# Designing a nanobody against a DUF4907 domain

The target is a DUF4907 domain-containing protein from Allomuricauda eckloniae.

Target sequence: MLLYLISERGTKEKKSEFKVQVVATESGFGYQILNGEKILIKQDFIPAVQGDKPFATAKDAQLIGNLVAQKLSNGESPVVHLKEIENLNITLPLN

Starting nanobody, numbered sequentially along the chain: QVQLQESGGGLVQAGGSLRLSCAASGNIFSLNTMGWYRQAPGKEREFVAAITPRGRTHYADSVKGRFTISRDNAKNTVYLQMNSLKPEDTAVYYCASDPPFYWGQGTQVTVSS

Predicted starting complex, target first:
């Protein structure tokens, strides 16, 4: 967002449009990224990891959701890389 | 179309207990995951607890062992029993229903030290 960079002292007072919502399912946790009231991203599984493995904890889903929301706020691609998963110590479900 | 009405909030001393209730209107309660979220002043809203249609429960680590979520499908009501309350639990507590996501208006819980 170019406007927030120009007024960086004032931009820190504005709320981000991107909100993270942790959701629970029968098998674990996922996250949603909202822009206003619209679901922009629905991610039920840990990104960048082989298989359909849900997050084991609400904390892990929140951490990755926050990373994605931050990327979007910076005008970056919302792609999550395996190294980012590792650096945040996300718990991976066994077998 | 779904309305969620929270009740049971209030002021309580640390170490005390409260039971929150959330009555749902509409015909989809038994098919939905019901949950509780909370928002403390100056913080983002965070997940607290959920109970799925099959009865699976999930909790934030910060409340495990102290809070218990339950549901009564005959009454379209979800409950949050909050024990051993801490000042850090002070927040507005929101009931939620998913899918689709519907939110209640919130009920204030204040835990005094």
């Amino acid at each position: 967002m170019l406007l927030y960079l120009i007024s960086e002292r004032g931009t820190k007072e504005k709320k981000s449009e991107f909100k993270v919502q942790v959701v629970a399912t029968e098998s674990g946790f996922g996250y949603q990224i909202l822009n206003g009231e619209k679901i922009l991203i629905k991610q039920d599984f840990i990104p960048a990891v082989q298989g359909d493995k849900p997050f084991a904890t609400a904390k892990d889903a929140q951490l990755i959701g926050n990373l994605v929301a931050q990327k979007l706020s910076n005008g970056e691609s919302p792609v999550v890389h395996l190294k980012e998963i590792e650096n945040l110590n996300i718990t991976l479900p066994l077998n | 179309q779904v309305q969620l009405q929270e009740s049971g909030g209030g002021l309580v001393q640390a170490g005390g207990s409260l039971r929150l209730s959330c009555a749902a209107s509409g015909n989809i309660f038994s098919l939905n995951t019901m949950g509780w979220y909370r928002q403390a002043p100056g913080k983002e809203r965070e997940f607290v607890a959920a109970i799925t249609p099959r009865g699976r429960t999930h909790y934030a680590d910060s409340v495990k062992g102290r809070f218990t979520i339950s549901r009564d499908n005959a009454k379209n009501t979800v409950y949050l029993q909050m024990n051993s309350l801490k000042p850090e639990d002070t927040a507005v507590y929101y009931c939620a229903s998913d899918p689709p996501f519907y939110w209640g208006q919130g009920t204030q819980v204040t835990v005094s030290s």

All structures and binding effects here come from computation, not from measurement.

## CDR3 and the target's strands

What does F101I do to the nanobody's CDR3, where F101 rests against target strand residues Q21 and V23? Predicted binding is much weaker, so the starting design remains the reference. No reliable pose emerges, perhaps because branched isoleucine cannot cover the strand as a flat ring does.

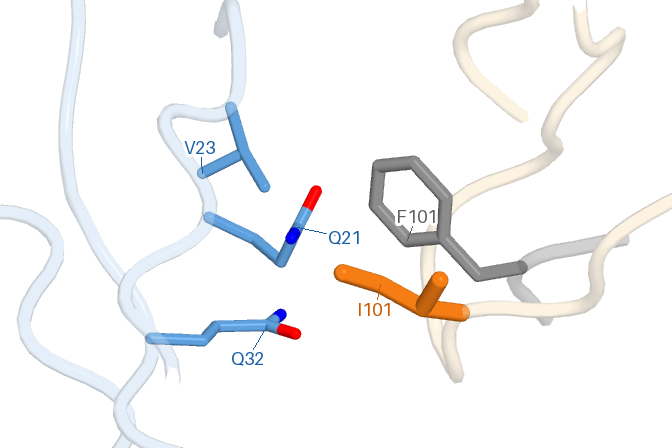
F101I near target Q21, V23 and Q32, with the old side chain gray, the new one orange and target residues blue. Dashes in these pictures mark polar contacts in a single prediction; the text goes by what most predictions agree on, which may be fewer bonds.

## CDR2 and the loop around target E26

How does the nanobody take P53H and H58I, when P53 grazes target E26 and H58 lies against A24, G28 and F29 while hydrogen-bonding to the T25 backbone? The mutant comes out far behind in the prediction, with no dependable pose. Isoleucine cannot make that bond, though losing the proline may also unsettle CDR2.

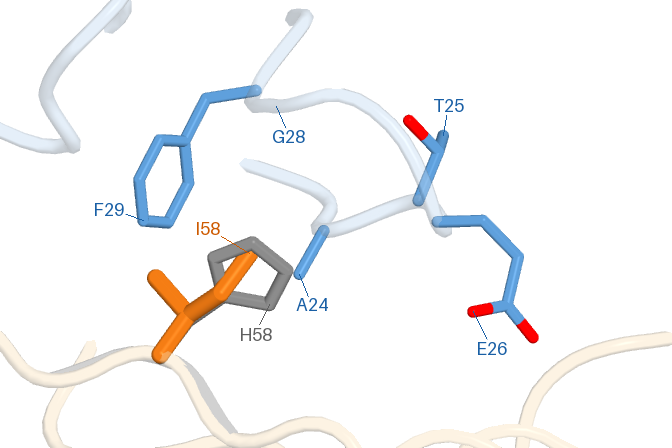
H58I overlaid on the earlier pose, with target A24, E26 and F29.

What if H58 changes to arginine instead, in a mutant combining H58R with R56S, where R56 bonds to the target's E26 backbone? Computed binding goes up, and this becomes the reference. R58 keeps the histidine's contacts, adding target S27 and a bond to the E26 backbone. S56 also bonds to E26, and nanobody F101 gains target Q32. A longer hydrogen-bond donor plausibly suits the loop's exposed carbonyls, but either mutation could contribute.

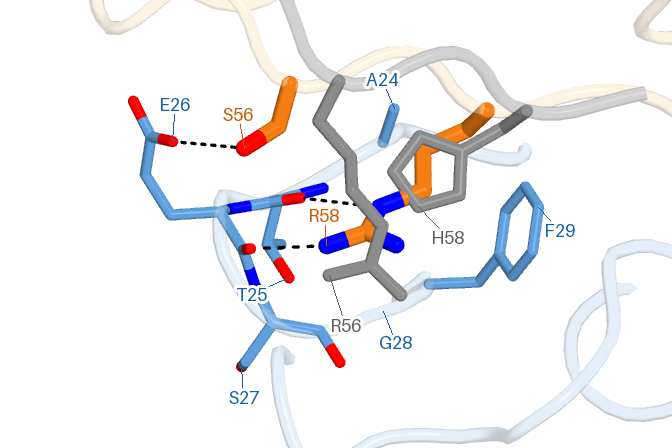
H58R and R56S beside target A24, T25, E26, S27 and F29.

## CDR3, CDR1 and the strand surface

What follows from D98T and F101P, given that nanobody D98 brushes target V23 and Q32, and F101 covers both plus Q21? The pair is predicted to weaken binding greatly and yields no trustworthy pose. Removing a charge and a ring while creating three consecutive prolines may distort CDR3.

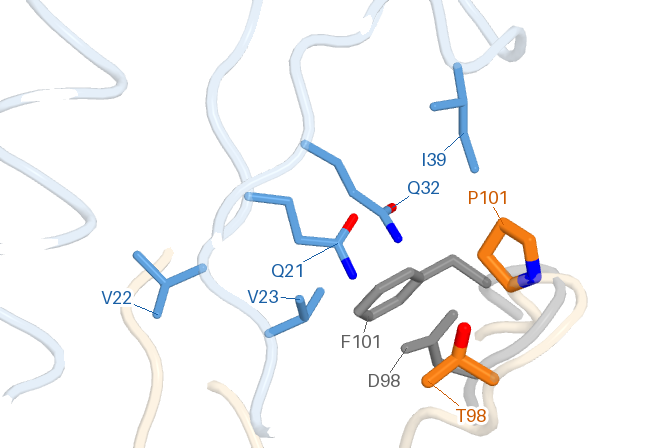
F101P and D98T near target Q21, V23 and Q32.

And if D98T accompanies P99N, replacing a CDR3 proline with no lasting target contact? Predicted affinity is lower. The nanobody docks differently: T98's backbone bonds to target Q43, while N99 lies against P47, V79 and V80 and bonds to the V80 backbone. These contacts belong to another arrangement and say little about the original site.

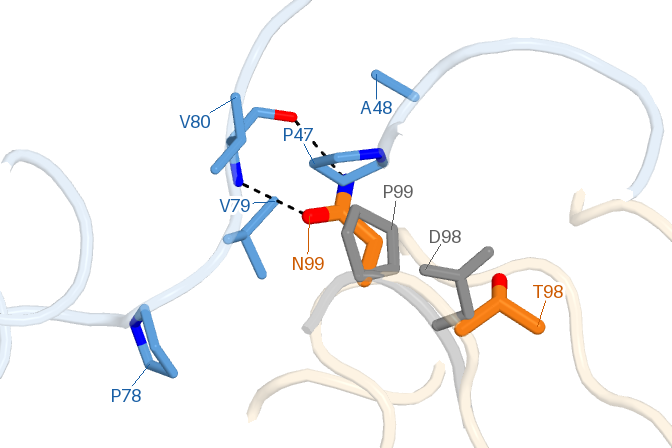
P99N and D98T near target P47, V79 and V80, with the old binder overlaid on the new pose.

Where does F101P lead alongside I28F, at a CDR1 position that makes no regular target contact? Computed binding drops sharply, and no pose is convincing. Since I28 lies off the interface, the likelier cause is exchanging F101's strand contacts for a third proline in a row.

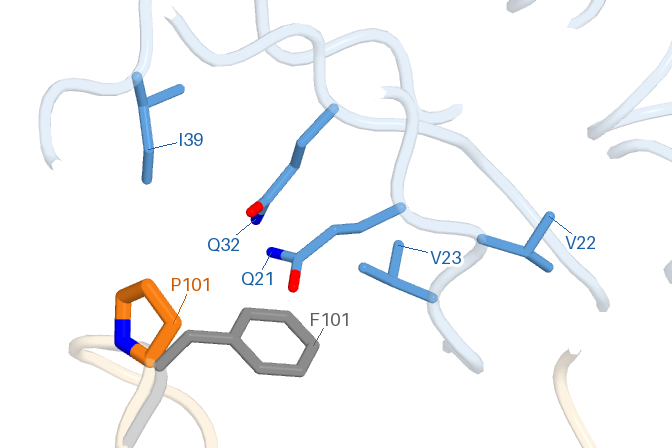
F101P overlaid on the earlier pose, with target Q21, V23 and Q32.

## CDR2 and CDR3 together

What about R58M with F101Y, altering both the arginine bonded to the target's loop backbone and the ring on its strands? The mutant falls far behind in the prediction and finds no settled pose. Methionine offers length but no hydrogen-bond donor, and tyrosine adds a hydroxyl that may not fit. Their effects cannot be separated.

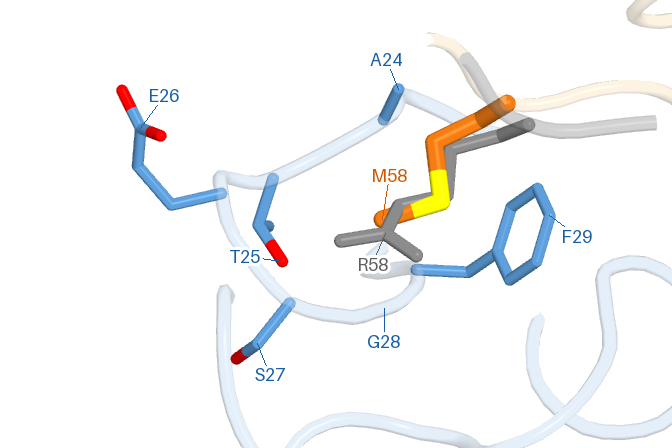
R58M beside target A24, T25, E26 and F29.

How do T52K and F101H fare, where nanobody T52 touches and hydrogen-bonds to target E26 and F101 covers Q21, V23 and Q32? Predicted binding is far weaker, without a credible pose. Lysine complements glutamate in charge but may be too long here, and histidine makes the ring smaller and more polar.

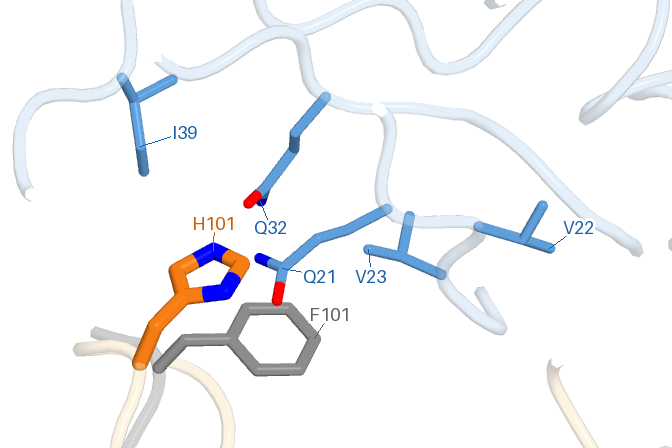
F101H overlaid on the earlier pose, with target Q21, V23 and Q32.

What does T52V do alone, swapping a methyl for the hydroxyl that bonds to target E26? It is predicted to strengthen binding and joins the reference. V52 still leans on E26, but nanobody R54 and S56 also lose their bonds to it. R58 gives up target S27 and gains a bond to the G28 backbone. The contacts do not readily explain the gain, though they suggest T52's bond is dispensable.

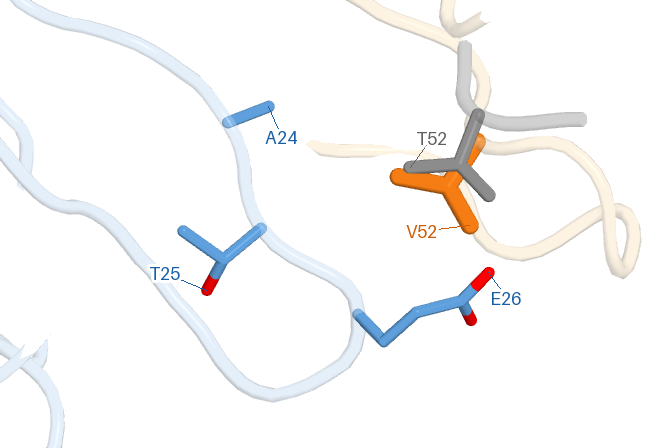
T52V beside target A24, T25 and E26.

What happens when P99N and F101P are combined, removing the noncontacting proline and putting one in place of the strand-covering ring? The mutant comes out ahead in the prediction and becomes the reference. N99 settles against target I39, and P101 against L34 and I39. In the framework, Y37 gains target Q21, while E44 meets Q62 and bonds to N66 on the helix. Nanobody F47 lets go of target A24, V52 eases off E26, and R58 loses its G28 bond.

Each mutation previously appeared only in losing mutants. Together they shift a proline without making three in a row, which may shape CDR3 for this hydrophobic patch. V52, absent from those earlier mutants, could also matter.

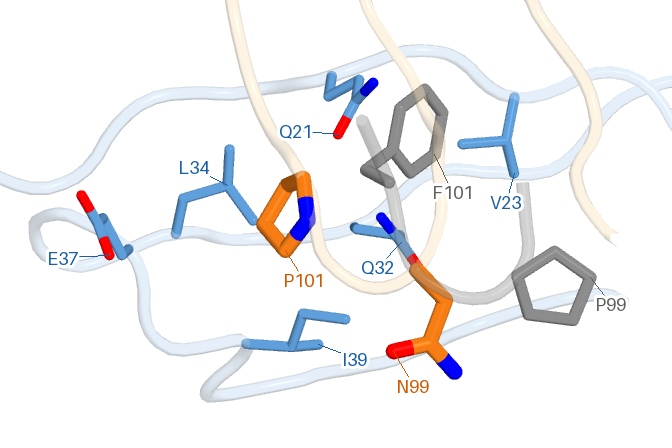
F101P and P99N among target Q21, V23, Q32, L34 and I39.

## Around the edges of the interface

What comes of T33N and S56K, with CDR1's T33 skimming target A24 and CDR2's S56 bonded to E26 again in the current reference? Predicted affinity is much lower. N33 bonds to the A24 backbone, and K56 lies along E26 and bonds to its backbone, while nanobody E44 loses target Q62. The larger side chains may nudge the binder out of position, but the contacts hardly explain so large a loss.

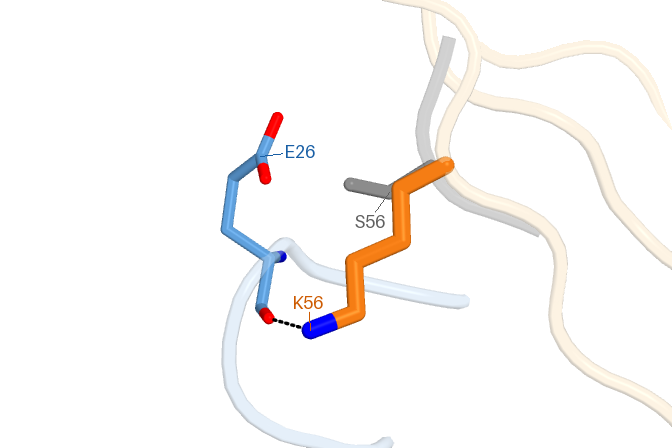
S56K beside target E26.

How about T33R at that same light contact with target A24, plus D98G, where the nanobody's backbone now bonds to target Q32? Computed binding goes down steeply, leaving no reliable pose. Arginine may crowd the strand, and glycine may loosen the backbone that presents the bond.

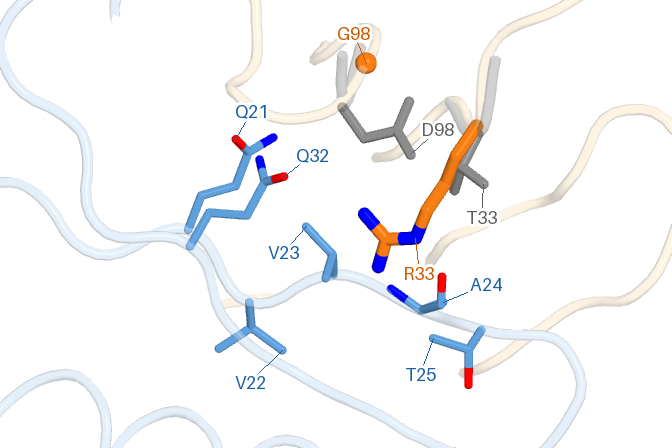
D98G and T33R overlaid on the earlier pose, with target V23, A24 and Q32.

What is the effect of Y59V and P101A, when nanobody Y59 only grazes target F29 and P101 sits on L34 and I39? They are predicted to weaken binding severely, and no pose holds up. Alanine lacks proline's rigidity and some of its hydrophobic surface, although losing Y59 could also disturb the nanobody's fold.

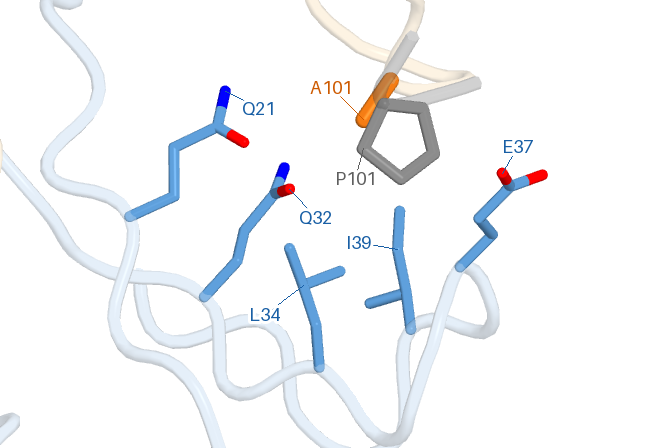
P101A near target L34, E37 and I39.

## CDR2's contacts with target A24 to F29

What do R58K and N99G change, given that nanobody R58 spans target A24, S27 and F29 and bonds to the T25 and E26 backbones, while N99 touches I39? Predicted binding is far weaker. K58 retains A24, F29 and the E26 bond, but G99 only brushes Q32 and I39. Nanobody V52 regains target E26, S56 loses its bond there, and E44 leaves Q62. Glycine may leave CDR3 too loose, though this mutant alone cannot assign blame.

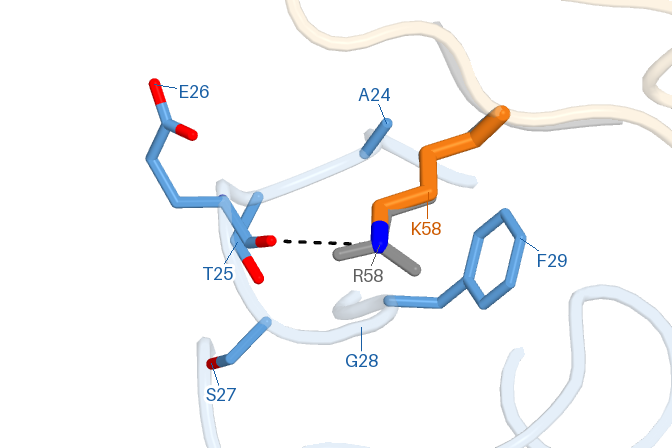
R58K beside target A24, T25, E26 and F29.

What if R58H restores the starting histidine at that loop, together with Y102F in CDR3, where Y102 lightly touches target E37? This mutant lands behind in the prediction. H58 meets target A24, E26 and F29 and bonds to the T25 backbone but not to E26's, and F102 has no lasting contact. Histidine's shorter reach or the missing tyrosine hydroxyl could be responsible.

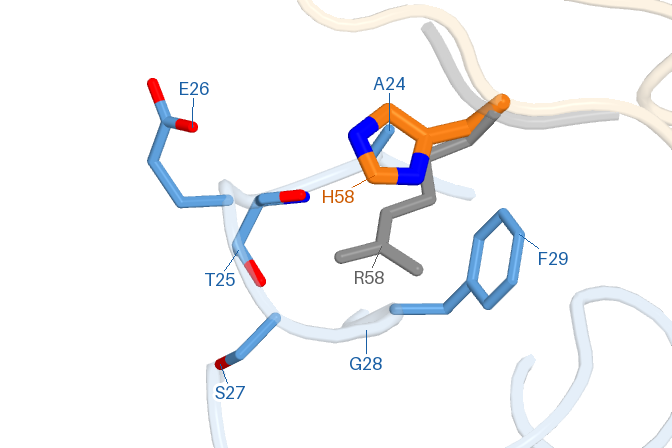
R58H beside target A24, T25, E26 and F29.

How does CDR2 respond to V52H and R54H, where V52 skims target A24, T25 and E26, and R54 grazes E26? Predicted affinity is far lower, with no dependable pose. A ring at position 52 may crowd the loop, and R54H removes a positive charge near the target's glutamate.

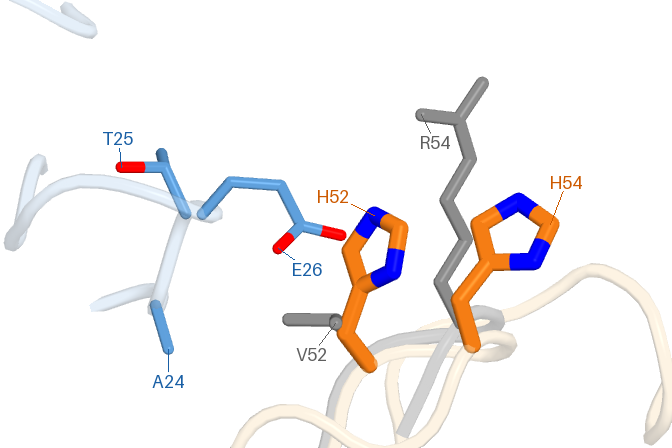
V52H and R54H overlaid on the earlier pose, with target A24, T25 and E26.

What results when R58K, at the arginine bonded to the target's loop, is paired with I28F, at the noncontacting CDR1 position? Computed binding goes up, making this the reference. K58 again holds target A24, F29 and the E26 backbone, nanobody S56 loses its E26 bond, and F28 stays off the target. The contacts do not explain the gain, and neither mutation is tested alone. The result does point to N99G as the likelier problem in the earlier R58K mutant.

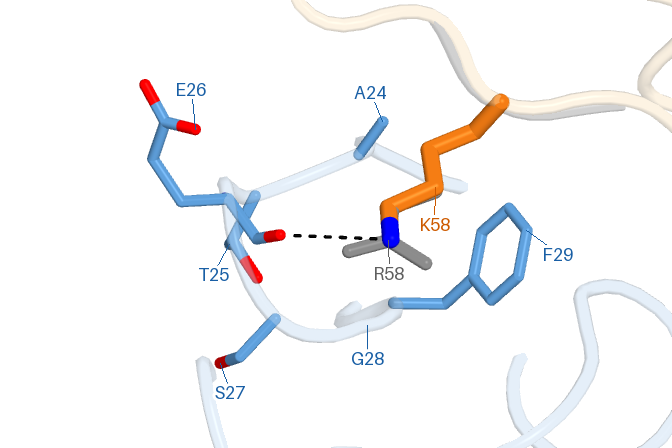
R58K beside target A24, E26, S27 and F29.

## The complex as a whole

The best design carries I28F, T52V, R56S, H58K, P99N and F101P. Its predicted binding is much stronger than the starting nanobody's, and its interface is modelled with confidence.

Final sequence: QVQLQESGGGLVQAGGSLRLSCAASGNFFSLNTMGWYRQAPGKEREFVAAIVPRGSTKYADSVKGRFTISRDNAKNTVYLQMNSLKPEDTAVYYCASDNPPYWGQGTQVTVSS

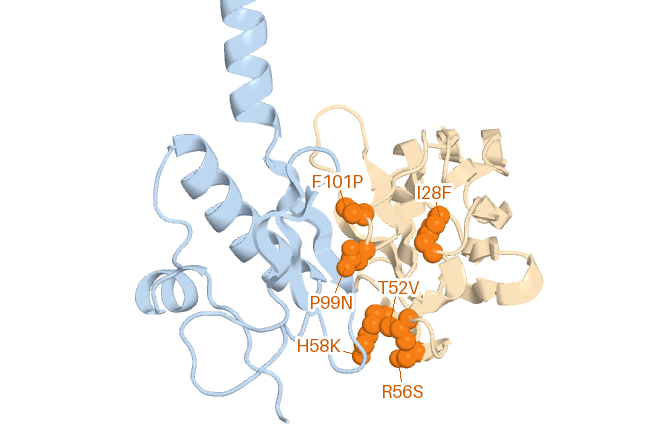
The final complex, with the target pale blue, the nanobody pale orange and side chains that differ from the start as orange spheres.

What does this target want from a binder? At its loop, the predictions favor a long, positively charged side chain at nanobody position 58, lying across target A24 and F29 and bonding to the E26 backbone. Lysine and arginine both appear in winning designs, while isoleucine and methionine appear only in heavy losers. Nearby, they favor compact residues, valine at 52 and serine at 56, with no need for many bonds to E26.

On the strands, the predictions favor N99 and P101 together, covering target L34, E37 and I39, while the backbones of nanobody S97 and D98 bond to target Q21 and Q32. The framework supplies aromatic packing: Y37 and W103 meet target Q21, Y37 bonds to the V22 backbone, and F47 covers V22, F29 and A58. Nanobody E44 adds a polar link to target N66. These framework positions are never mutated, so their importance is inferred from contacts.

The predictions disfavor glycine at nanobody positions 98 or 99, larger residues at 33 or 52, and replacing F101 while P99 remains. Most of these warnings come from double mutants, so they apply most firmly to the combinations tried.